User: The target is a CRM domain-containing protein from Gammaproteobacteria.

Target sequence: MQLAEKQKPSEKQKKYLRSLAHGRDPVVLLGARSTGDSGLSAAAVAEMEVALKAHELVKVRARVGSRDERNAMFASLAERTGSTLVQRIGNVGVFYRPHRDKPRIILPAE

Starting antibody Fv, its heavy (H:) and light (L:) chains each numbered sequentially: VH: QVQLQESGPGLVKPSQTLSLTCSFSGFSFSTSFVRVGWIRQPSGKGLEWLAHIDTFDDKYYNPSLKSRLTISKDTSKNQVSLKITSVTAADTAVYFCAHSRGAIGGFDYWGQGTLVTVSS VL: DIQMTQSTSSLSASVGDRVTITCRASQSIHGALNWYQQKPGKAVKLLIYYADKLQSGVPSRFSGSGSGTDYTLTISSLQQEDFATYFCQQYIRRPRTFGQGTKLEIK

This is the structural model for those sequences.
């Protein structure tokens, strides 16, 4: 028996998600006021959870000290929210987590 | 308590620059992700989003007016400003400024608006 | 640009009525829709965000629903203070765009 749920999007589906994300405003900020720390606060994760539950596809803006710290923070955010990082350009990450039962975003077939 | 108030010139002649100021209280760009935006409404018509500026000083403009719009903020005065160059009668409207919190995505507090008339 | 259409510009109703206001997007907006109330002489008020989430301080007789391109605002039992103009607004893409409004008038 195959489980069809909780699949990561294919490369074609990621391309579609990136096109949907174009022109969206970021809705979550990371690391804005902490100096020298790329930490991921509980408040930021909670706000990301609200945004993911509402939108499934969420753009996040980060301001942290280094590229490596930002990339680690984005990876940690994806892990802690069970979302997929589908795009990263500069200080912006695009995250995807579909609603399990009734997704608002319908992906194209692979 | 979040409050916003618009001020503007009332009357502007065609081809001039329209300058608007939004003065606010009850929030700060330093406490969380916020946006302040400008929306206008011609008499008896719908609402048109013009621009917004956020905590990171990122600026976003309606593409249909982008070449004529400039938004900025003055954090020491708790103000956001909008300029619209080369105005015509089509720019006659009530102008609102409005606050937006991050994850809501909507404008949750608005000023009462200020009427600007473009007339020769 | 995503066009938002409120097909009804004016609607008459009585206190106590159930009222439904509709809004259609020219393409799917995936629930990224707000509802606003505008009264003369008053600041515009956010009622509903994320298509179906009630803003703090808004009475529970207001509700939102919809998906894809079609969205509704429902007032379950109309009160005297609910006579106003109602706008939908999408925020999935810039420019953020509004419907032209539905004016709710006393019958």
């Amino acid at each position: 028996m195959q489980l069809a749920e909780k699949q990561k999007p294919s490369e074609k589906q990621k391309k579609y998600l990136r096109s949907l994300a174009h022109g969206r405003d970021p809705v979550v900020l990371l690391g804005a006021r902490s100096t020298g720390d790329s930490g991921l606060s509980a408040a930021a994760v909670a706000e990301m959870e609200v945004a993911l539950k509402a939108h499934e596809l969420v753009k996040v803006r980060a301001r942290v000290g280094s590229r490596d710290e930002r990339n680690a923070m984005f990876a940690s955010l994806a892990e802690r929210t069970g979302s997929t990082l589908v795009q990263r350009i500069g200080n912006v990450g695009v995250f995807y987590r579909p609603h399990r039962d009734k997704p608002r975003i319908i992906l194209p077939a692979e | 308590q979040v409050q916003l108030q618009e001020s503007g010139p009332g009357l502007v002649k065609p081809s001039q620059t329209l300058s608007l100021t939004c003065s606010f209280s009850g929030f700060s760009f330093s406490t969380s992700f916020v946006r302040v935006g400008w929306i206008r409404q011609p008499s008896g018509k719908g609402l048109e989003w013009l621009a917004h500026i956020d905590t990171f000083d990122d600026k976003y403009y309606n593409p249909s007016l982008k070449s004529r719009l400039t938004i900025s903020k003055d954090t020491s005065k708790n103000q956001v400003s909008l300029k619209i160059t080369s105005v015509t009668a089509a720019d006659t409207a009530v102008y609102f400024c409005a606050h937006s919190r991050g994850a809501i995505g909507g404008f949750d507090y608005w000023g009462q608006g200020t009427l600007v008339t473009v007339s020769s | 640009d995503i066009q938002m259409t409120q097909s009804t510009s004016s609607l008459s109703a009585s206190v106590g009525d159930r009222v439904t206001i509709t809004c259609r997007a020219s393409q799917s907006i995936h629930g990224a829709l707000n509802w606003y109330q505008q009264k003369p002489g008053k600041a515009v008020k956010l009622l509903i965000y994320y298509a179906d989430k009630l803003q703090s301080g808004v009475p529970s007789r207001f509700s939102g629903s919809g998906s894809g391109t079609d969205y509704t605002l429902t007032i379950s039992s109309l009160q005297q203070e609910d006579f106003a103009t109602y706008f939908c607004q999408q925020y999935i893409r810039r420019p953020r765009t509004f419907g032209q409004g539905t004016k709710l008038e006393i019958k």

Reply: All structures and binding effects here are predicted, not measured, and may be mistaken.

User: Assume the first step introduces H:His52 to Val, L:Ala32 to Ser and L:Tyr50 to Arg. Is binding predicted to drop?

Reply: Yes, it is predicted to drop sharply. Originally, H:His52 hydrogen-bonds to target Asp25, L:Tyr50 rests against target Ala54 and His55, and L:Ala32 grazes that histidine. The mutant cannot be placed reliably, so its contacts are unknown. The start remains the running best.

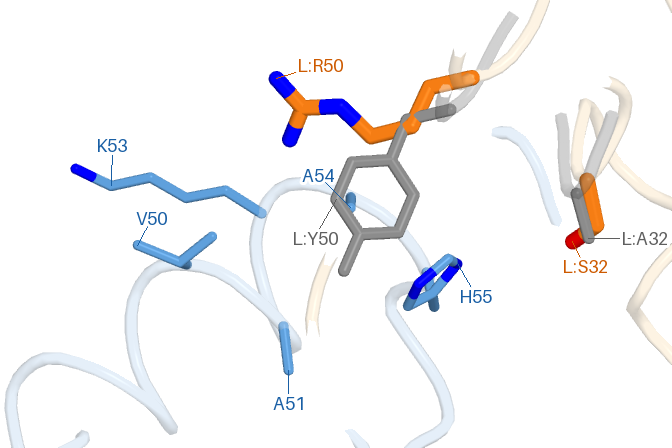
L:Tyr50 to Arg and L:Ala32 to Ser, with old side chains gray, new ones orange and target residues, including Ala54 and His55, blue. These views use one predicted model apiece and draw its polar contacts as dashes; the text counts only contacts that most of the models share.

User: Suppose someone swaps L:His30 to Phe, L:Arg94 to Tyr and L:Arg96 to Asn. Is that an upgrade?

Reply: No, a large predicted downgrade, with no dependable structure. L:His30 contacts target Arg104 and Ile105, and both binder arginines form salt bridges with target Asp25. Removing their charges may be the cost.

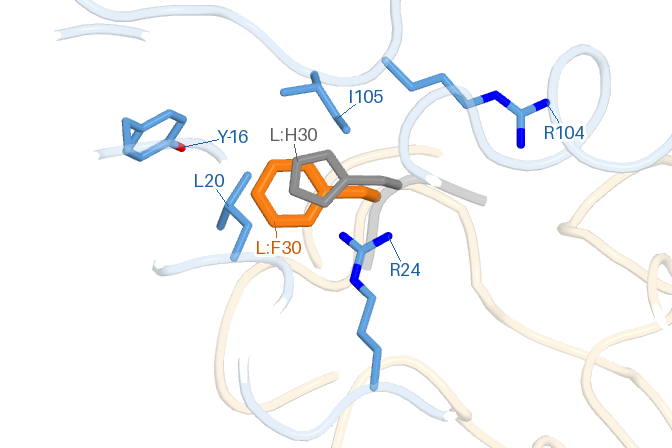
L:His30 to Phe, near target Leu20, Arg104 and Ile105.

User: Do H:Phe29 to Leu, H:Asp58 to Gly and L:Asp52 to Ser do anything to binding at all?

Reply: Not really, the prediction is neutral, so they are not kept. Neither residue at H:29 has a steady target contact. Salt bridges from H:Asp58 to target Arg61 and L:Asp52 to target Arg104 disappear, but H:Asp54 picks up Arg61, perhaps compensating.

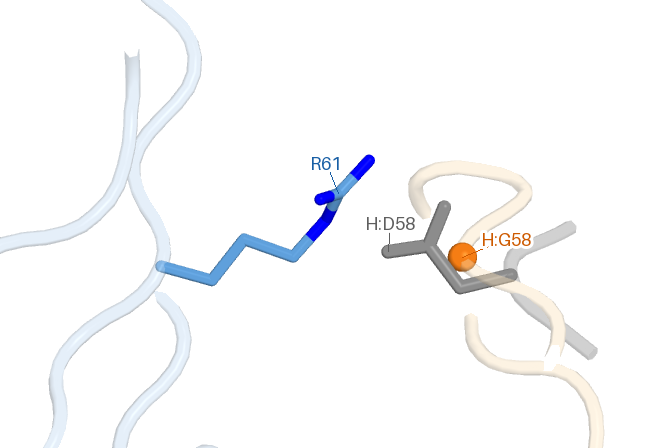
H:Asp58 to Gly, beside target Arg61.

User: With L:Ile92 to Asn and L:Arg93 to Asn, is binding predicted to drop?

Reply: No, it is predicted to stay level, and the start stands. L:Asn92 replaces packing against target Arg24 with a hydrogen bond, while position L:93 loses its bonds to the backbone of target Ser19 and His22. New hydrogen bonds from H:Ala103 to target Val27 and Glu47 may help balance that.

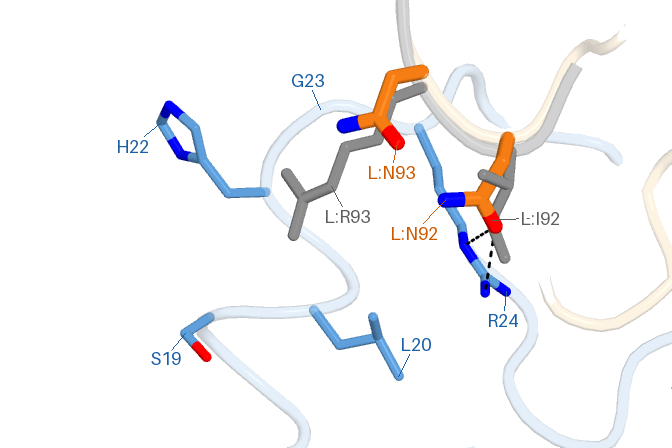
L:Ile92 to Asn and L:Arg93 to Asn, near target Ser19, His22 and Arg24.

User: Would H:His52 to Phe, L:Asp52 to Asn and L:Ile92 to Thr be an upgrade?

Reply: No, a predicted downgrade. The original residues engage target Asp25, Arg104 and Arg24 respectively, and the new arrangement is too uncertain to read. Like valine earlier, phenylalanine cannot supply the histidine's hydrogen bond, which may matter.

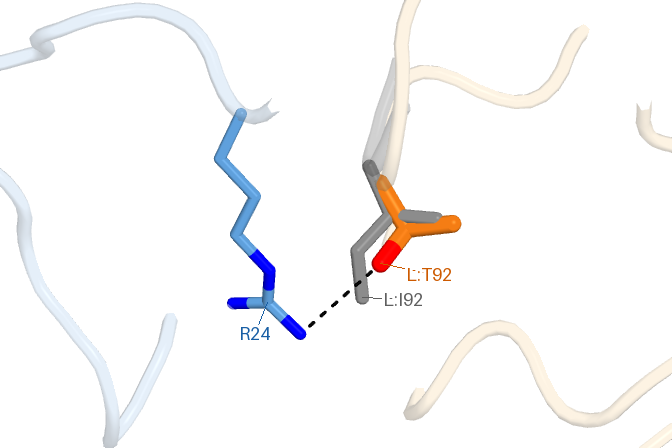
L:Ile92 to Thr, beside target Arg24.

User: Do H:Thr31 to Gln and L:Arg94 to Lys affect binding at all?

Reply: Not really, they are predicted to be neutral and are set aside. Position H:31 has no lasting contact either way. L:Arg94 bonds to target Gly23 and Asp25, whereas lysine only brushes them. Keeping the positive charge may soften that loss.

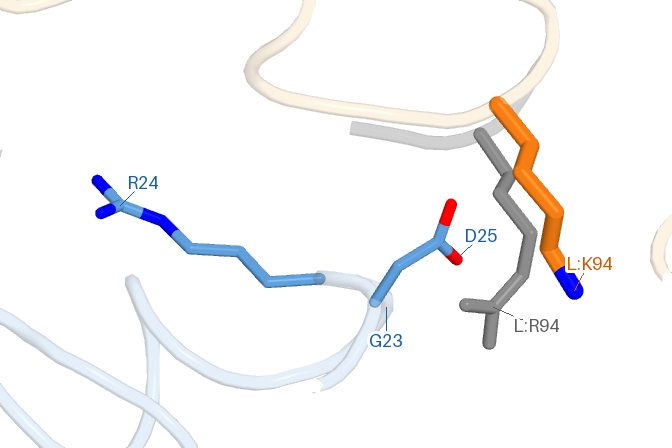
L:Arg94 to Lys, near target Gly23 and Asp25.

User: Assume H:Ser32 to Leu, H:Phe33 to Val and L:His30 to Phe are introduced. Does predicted binding drop?

Reply: No, it is predicted to rise, making this the running best. L:Phe30 gives up histidine's hydrogen bond to the target Arg104 backbone and settles against target Leu20, a plausible hydrophobic match. H:Leu32 just reaches the target, and H:Val33 keeps the contact with target Leu29.

Elsewhere, H:Arg101 gains a salt bridge to target Glu47 and H:Ala103 bonds to target Val27 and Glu47, while L:Arg93 releases target Ser19. No single mutation can take the credit.

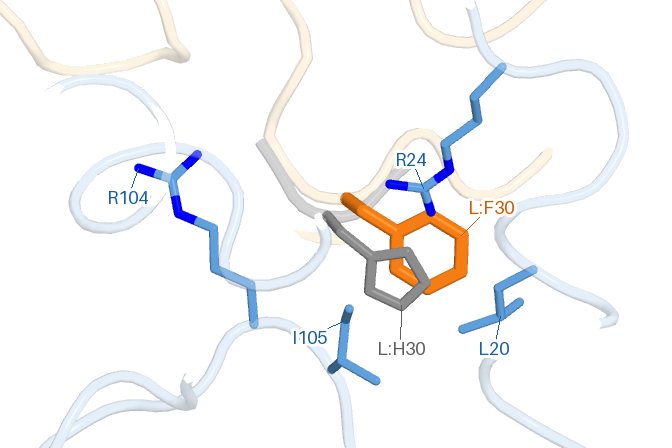
L:His30 to Phe, among target Leu20, Arg104 and Ile105.

User: Suppose someone adds H:Val33 to Phe and L:Tyr50 to Thr. Is that an upgrade?

Reply: Yes, a predicted upgrade, and both carry forward. The restored H:Phe33 spans target Pro26 through Leu29, where valine meets only Leu29. L:Thr50 sheds tyrosine's packing against target Ala54 and His55 but keeps a backbone hydrogen bond with target Arg104. H:Ala103 gains a bond to target His55, though the salt bridge and packing at target Glu47 go. Broader aromatic coverage may outweigh the losses.

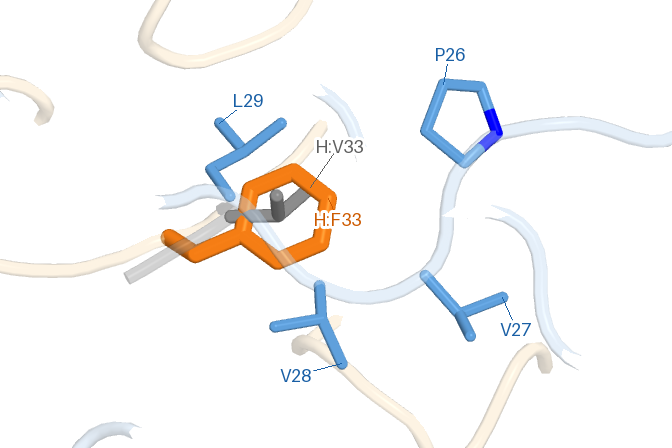
H:Val33 to Phe, along target Pro26 through Leu29.

User: Do L:Phe30 to Ser and L:Ile92 to Tyr do anything to binding?

Reply: Yes, they greatly weaken predicted binding. L:Ser30 trades packing against target Leu20 and Ile105 for contact with target Arg104. L:Tyr92 reaches Leu20 and adds hydrogen bonds to target Arg24. Those extra bonds apparently cannot replace the phenylalanine, though tyrosine could carry its own cost.

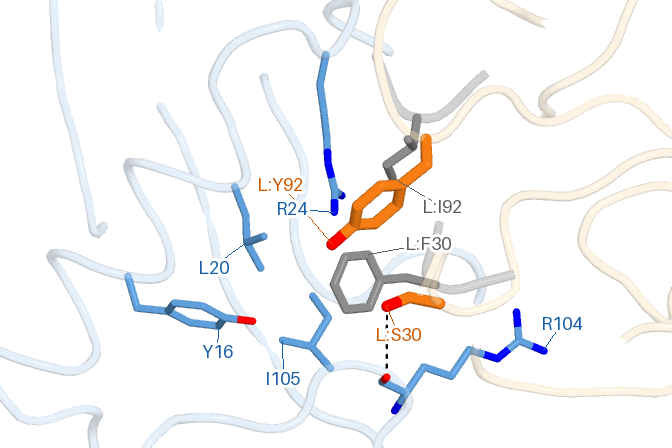
L:Phe30 to Ser and L:Ile92 to Tyr, near target Leu20, Arg24 and Ile105.

User: Given H:Ala103 to Phe and L:Phe30 to Ser, is binding predicted to fall?

Reply: Yes, it is predicted to fall steeply. H:Ala103 nestles against target Val50 and Ala51, with backbone hydrogen bonds to target Glu47 and His55. Phenylalanine retains only Val50, suggesting it is too bulky beside this helix. L:Ser30 also loses the hydrophobic packing.

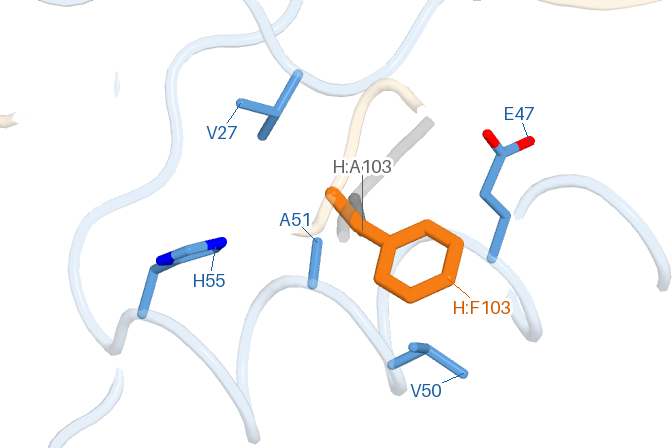
H:Ala103 to Phe, near target Glu47, Val50, Ala51 and His55.

User: Would swapping H:Arg35 to Ile and L:Arg93 to Asn be an upgrade?

Reply: No, a computed downgrade. The arginines hydrogen-bond to the target backbone at Pro26 and His22 respectively, and neither shorter replacement does. H:Ala103 also loses contacts. Since L:Asn93 appears in an earlier neutral step, suspicion leans toward H:Ile35.

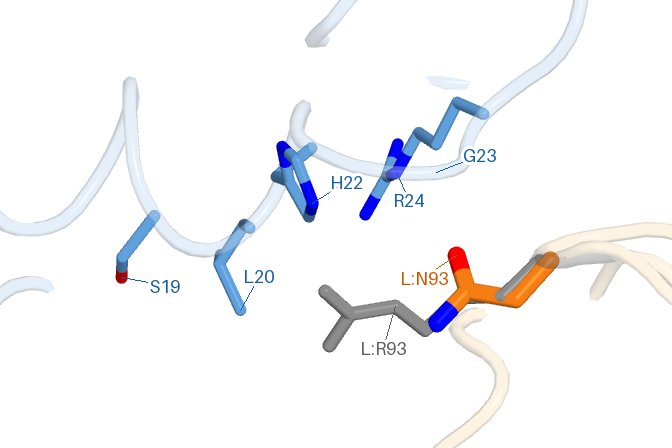
L:Arg93 to Asn, near target His22 and Gly23.

User: Do L:Thr50 to Tyr and L:Arg93 to Asn change binding at all?

Reply: Yes, they are predicted to weaken it. Tyrosine adds contacts with target Ala54 and His55, but L:Asn93 lies against target Gly23 without the His22 bond, and H:Phe33 slips off target Val28. The contacts do not settle which mutation is responsible.

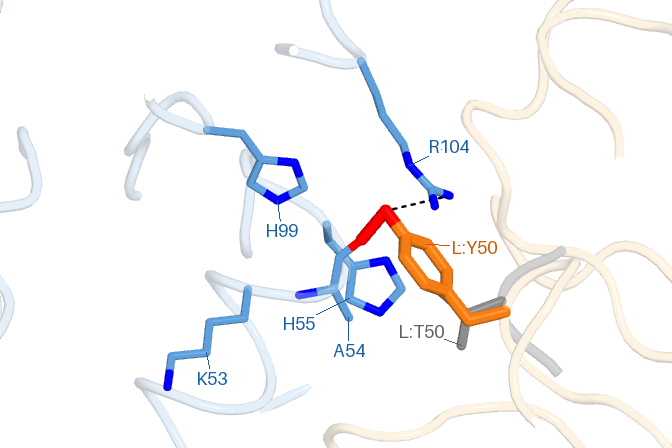
L:Thr50 to Tyr, near target Ala54, His55 and Arg104.

User: Assume H:Thr55 to Arg and L:Phe30 to Ser go in. Is binding expected to drop?

Reply: Yes, it is expected to drop. H:Arg55 meets target Leu29 more fully than threonine does, but L:Ser30 merely skims target Arg104 and Ile105, and H:Ala103 leaves target Val50 and Ala51. Losing the ring against target Leu20 again looks costly.

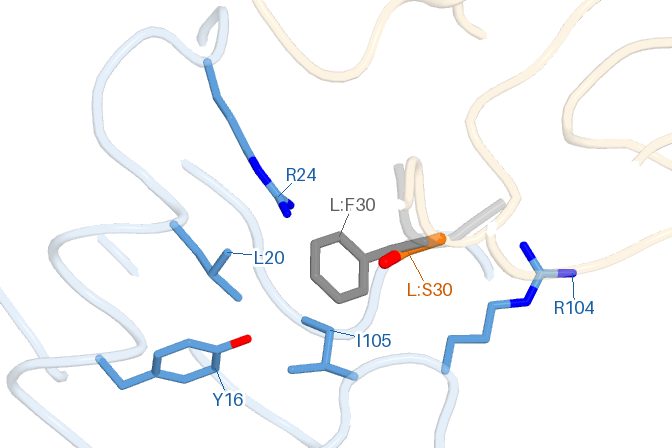
L:Phe30 to Ser, near target Leu20, Arg104 and Ile105.

User: Suppose someone swaps H:Asp58 to Glu and L:Ile92 to Ser. Is that an upgrade?

Reply: Yes, a predicted upgrade and the new running best. H:Glu58 keeps the salt bridge to target Arg61 and also lies against it, probably thanks to its extra length. L:Ser92 largely withdraws from target Arg24, while L:Arg93 regains target Ser19 and L:Arg94 closes in on target Gly23. The smaller residue may let this loop settle.

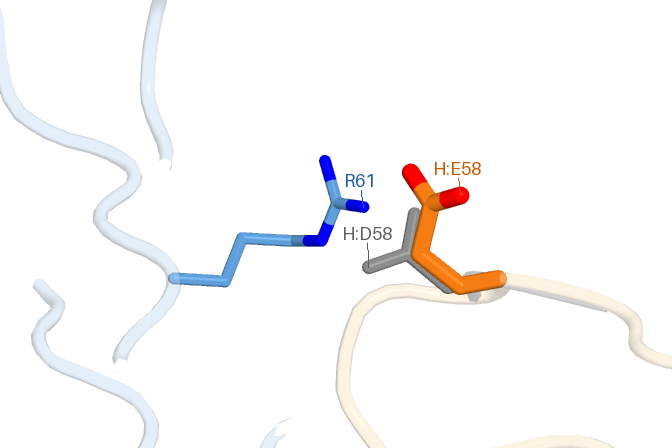
H:Asp58 to Glu, beside target Arg61.

User: Do L:Thr50 to Leu and L:Lys53 to Trp make any difference to binding?

Reply: Yes, they weaken predicted binding severely. Leucine adds packing against target His55, and tryptophan removes a positive charge near target Arg104, both seemingly helpful. L:Arg94 loses its packing against target Gly23, but the contacts hardly explain so large a decline.

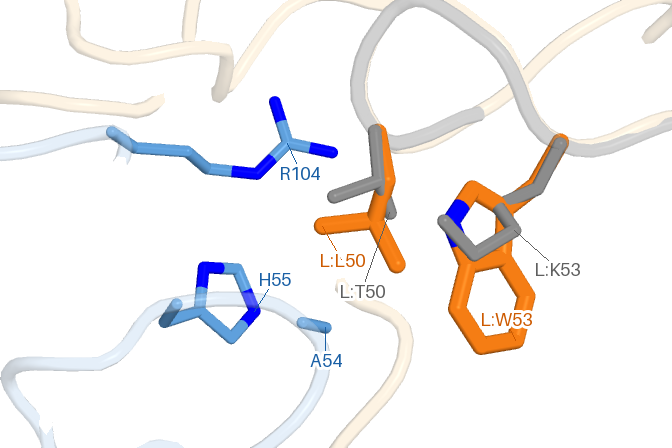
L:Thr50 to Leu and L:Lys53 to Trp, near target Ala54, His55 and Arg104.

User: With H:Tyr60 to Trp and L:Tyr91 to Phe, is binding predicted to drop?

Reply: Yes, it is predicted to drop a long way. H:Tyr60 grazes target Asp25, Pro26 and Arg61, and tryptophan only Asp25. L:Phe91 still rests against target His55, while H:Ala103 loses target Ala51. Both mutations remove a hydroxyl, but these modest contact changes leave the cause unclear.

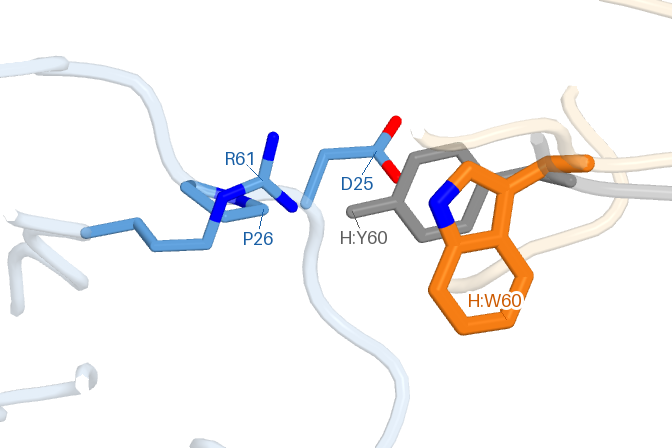
H:Tyr60 to Trp, near target Asp25, Pro26 and Arg61.

User: Would H:Asp57 to Phe, L:Gly31 to Arg and L:Arg94 to Lys be an upgrade?

Reply: No, a large predicted downgrade. Position H:57 makes no steady contact either way. Unlike glycine, L:Arg31 presses a positive charge against target Arg104, probably causing repulsion. L:Lys94 keeps the salt bridge to target Asp25 but loses the bonds to target Gly23 and Arg24, and H:Ala103 loses those to target Val27 and His55.

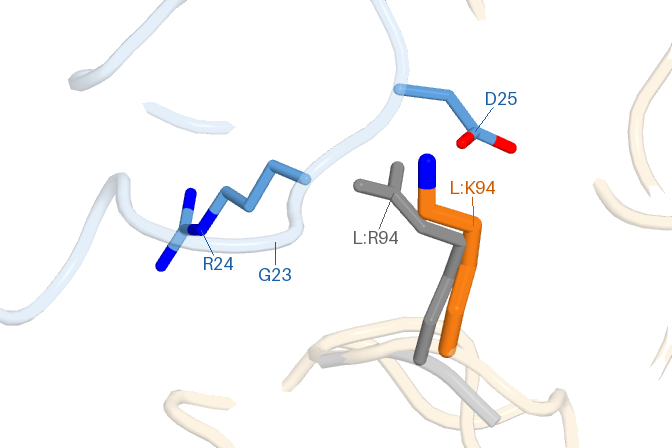
L:Arg94 to Lys, beside target Gly23, Arg24 and Asp25.

User: Which design is best overall, and what does this target want?

Reply: The best comes from step fourteen, carrying H:Ser32 to Leu, H:Asp58 to Glu, L:His30 to Phe, L:Tyr50 to Thr and L:Ile92 to Ser. It is predicted to bind far better than the start, with moderate confidence in the modelled interface.

Final sequence: VH: QVQLQESGPGLVKPSQTLSLTCSFSGFSFSTLFVRVGWIRQPSGKGLEWLAHIDTFDEKYYNPSLKSRLTISKDTSKNQVSLKITSVTAADTAVYFCAHSRGAIGGFDYWGQGTLVTVSS VL: DIQMTQSTSSLSASVGDRVTITCRASQSIFGALNWYQQKPGKAVKLLIYTADKLQSGVPSRFSGSGSGTDYTLTISSLQQEDFATYFCQQYSRRPRTFGQGTKLEIK

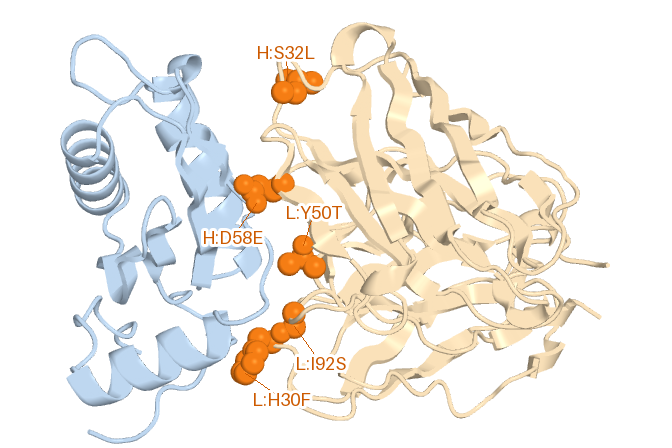
The final complex, with the target pale blue, the binder pale orange and side chains that differ from the start as orange spheres.

The predictions favor aromatic rings on hydrophobic patches: L:Phe30 on target Leu20 and Ile105, H:Phe33 along target Pro26 through Leu29, and H:Phe56 across the target strands bearing Leu29 and Arg61. They favor H:His52, L:Arg94 and L:Arg96 around target Asp25, H:Arg35 and L:Arg93 reaching the target backbone, and acidic H:Glu58 and L:Asp52 facing target Arg61 and Arg104. Small side chains appear to suit H:103, L:50 and L:92.

Because the mutations come in groups, what to avoid is inferred: serine at L:30, bulk at H:103 or L:50, added positive charge beside target Arg104, and stripping target Asp25 of its polar partners.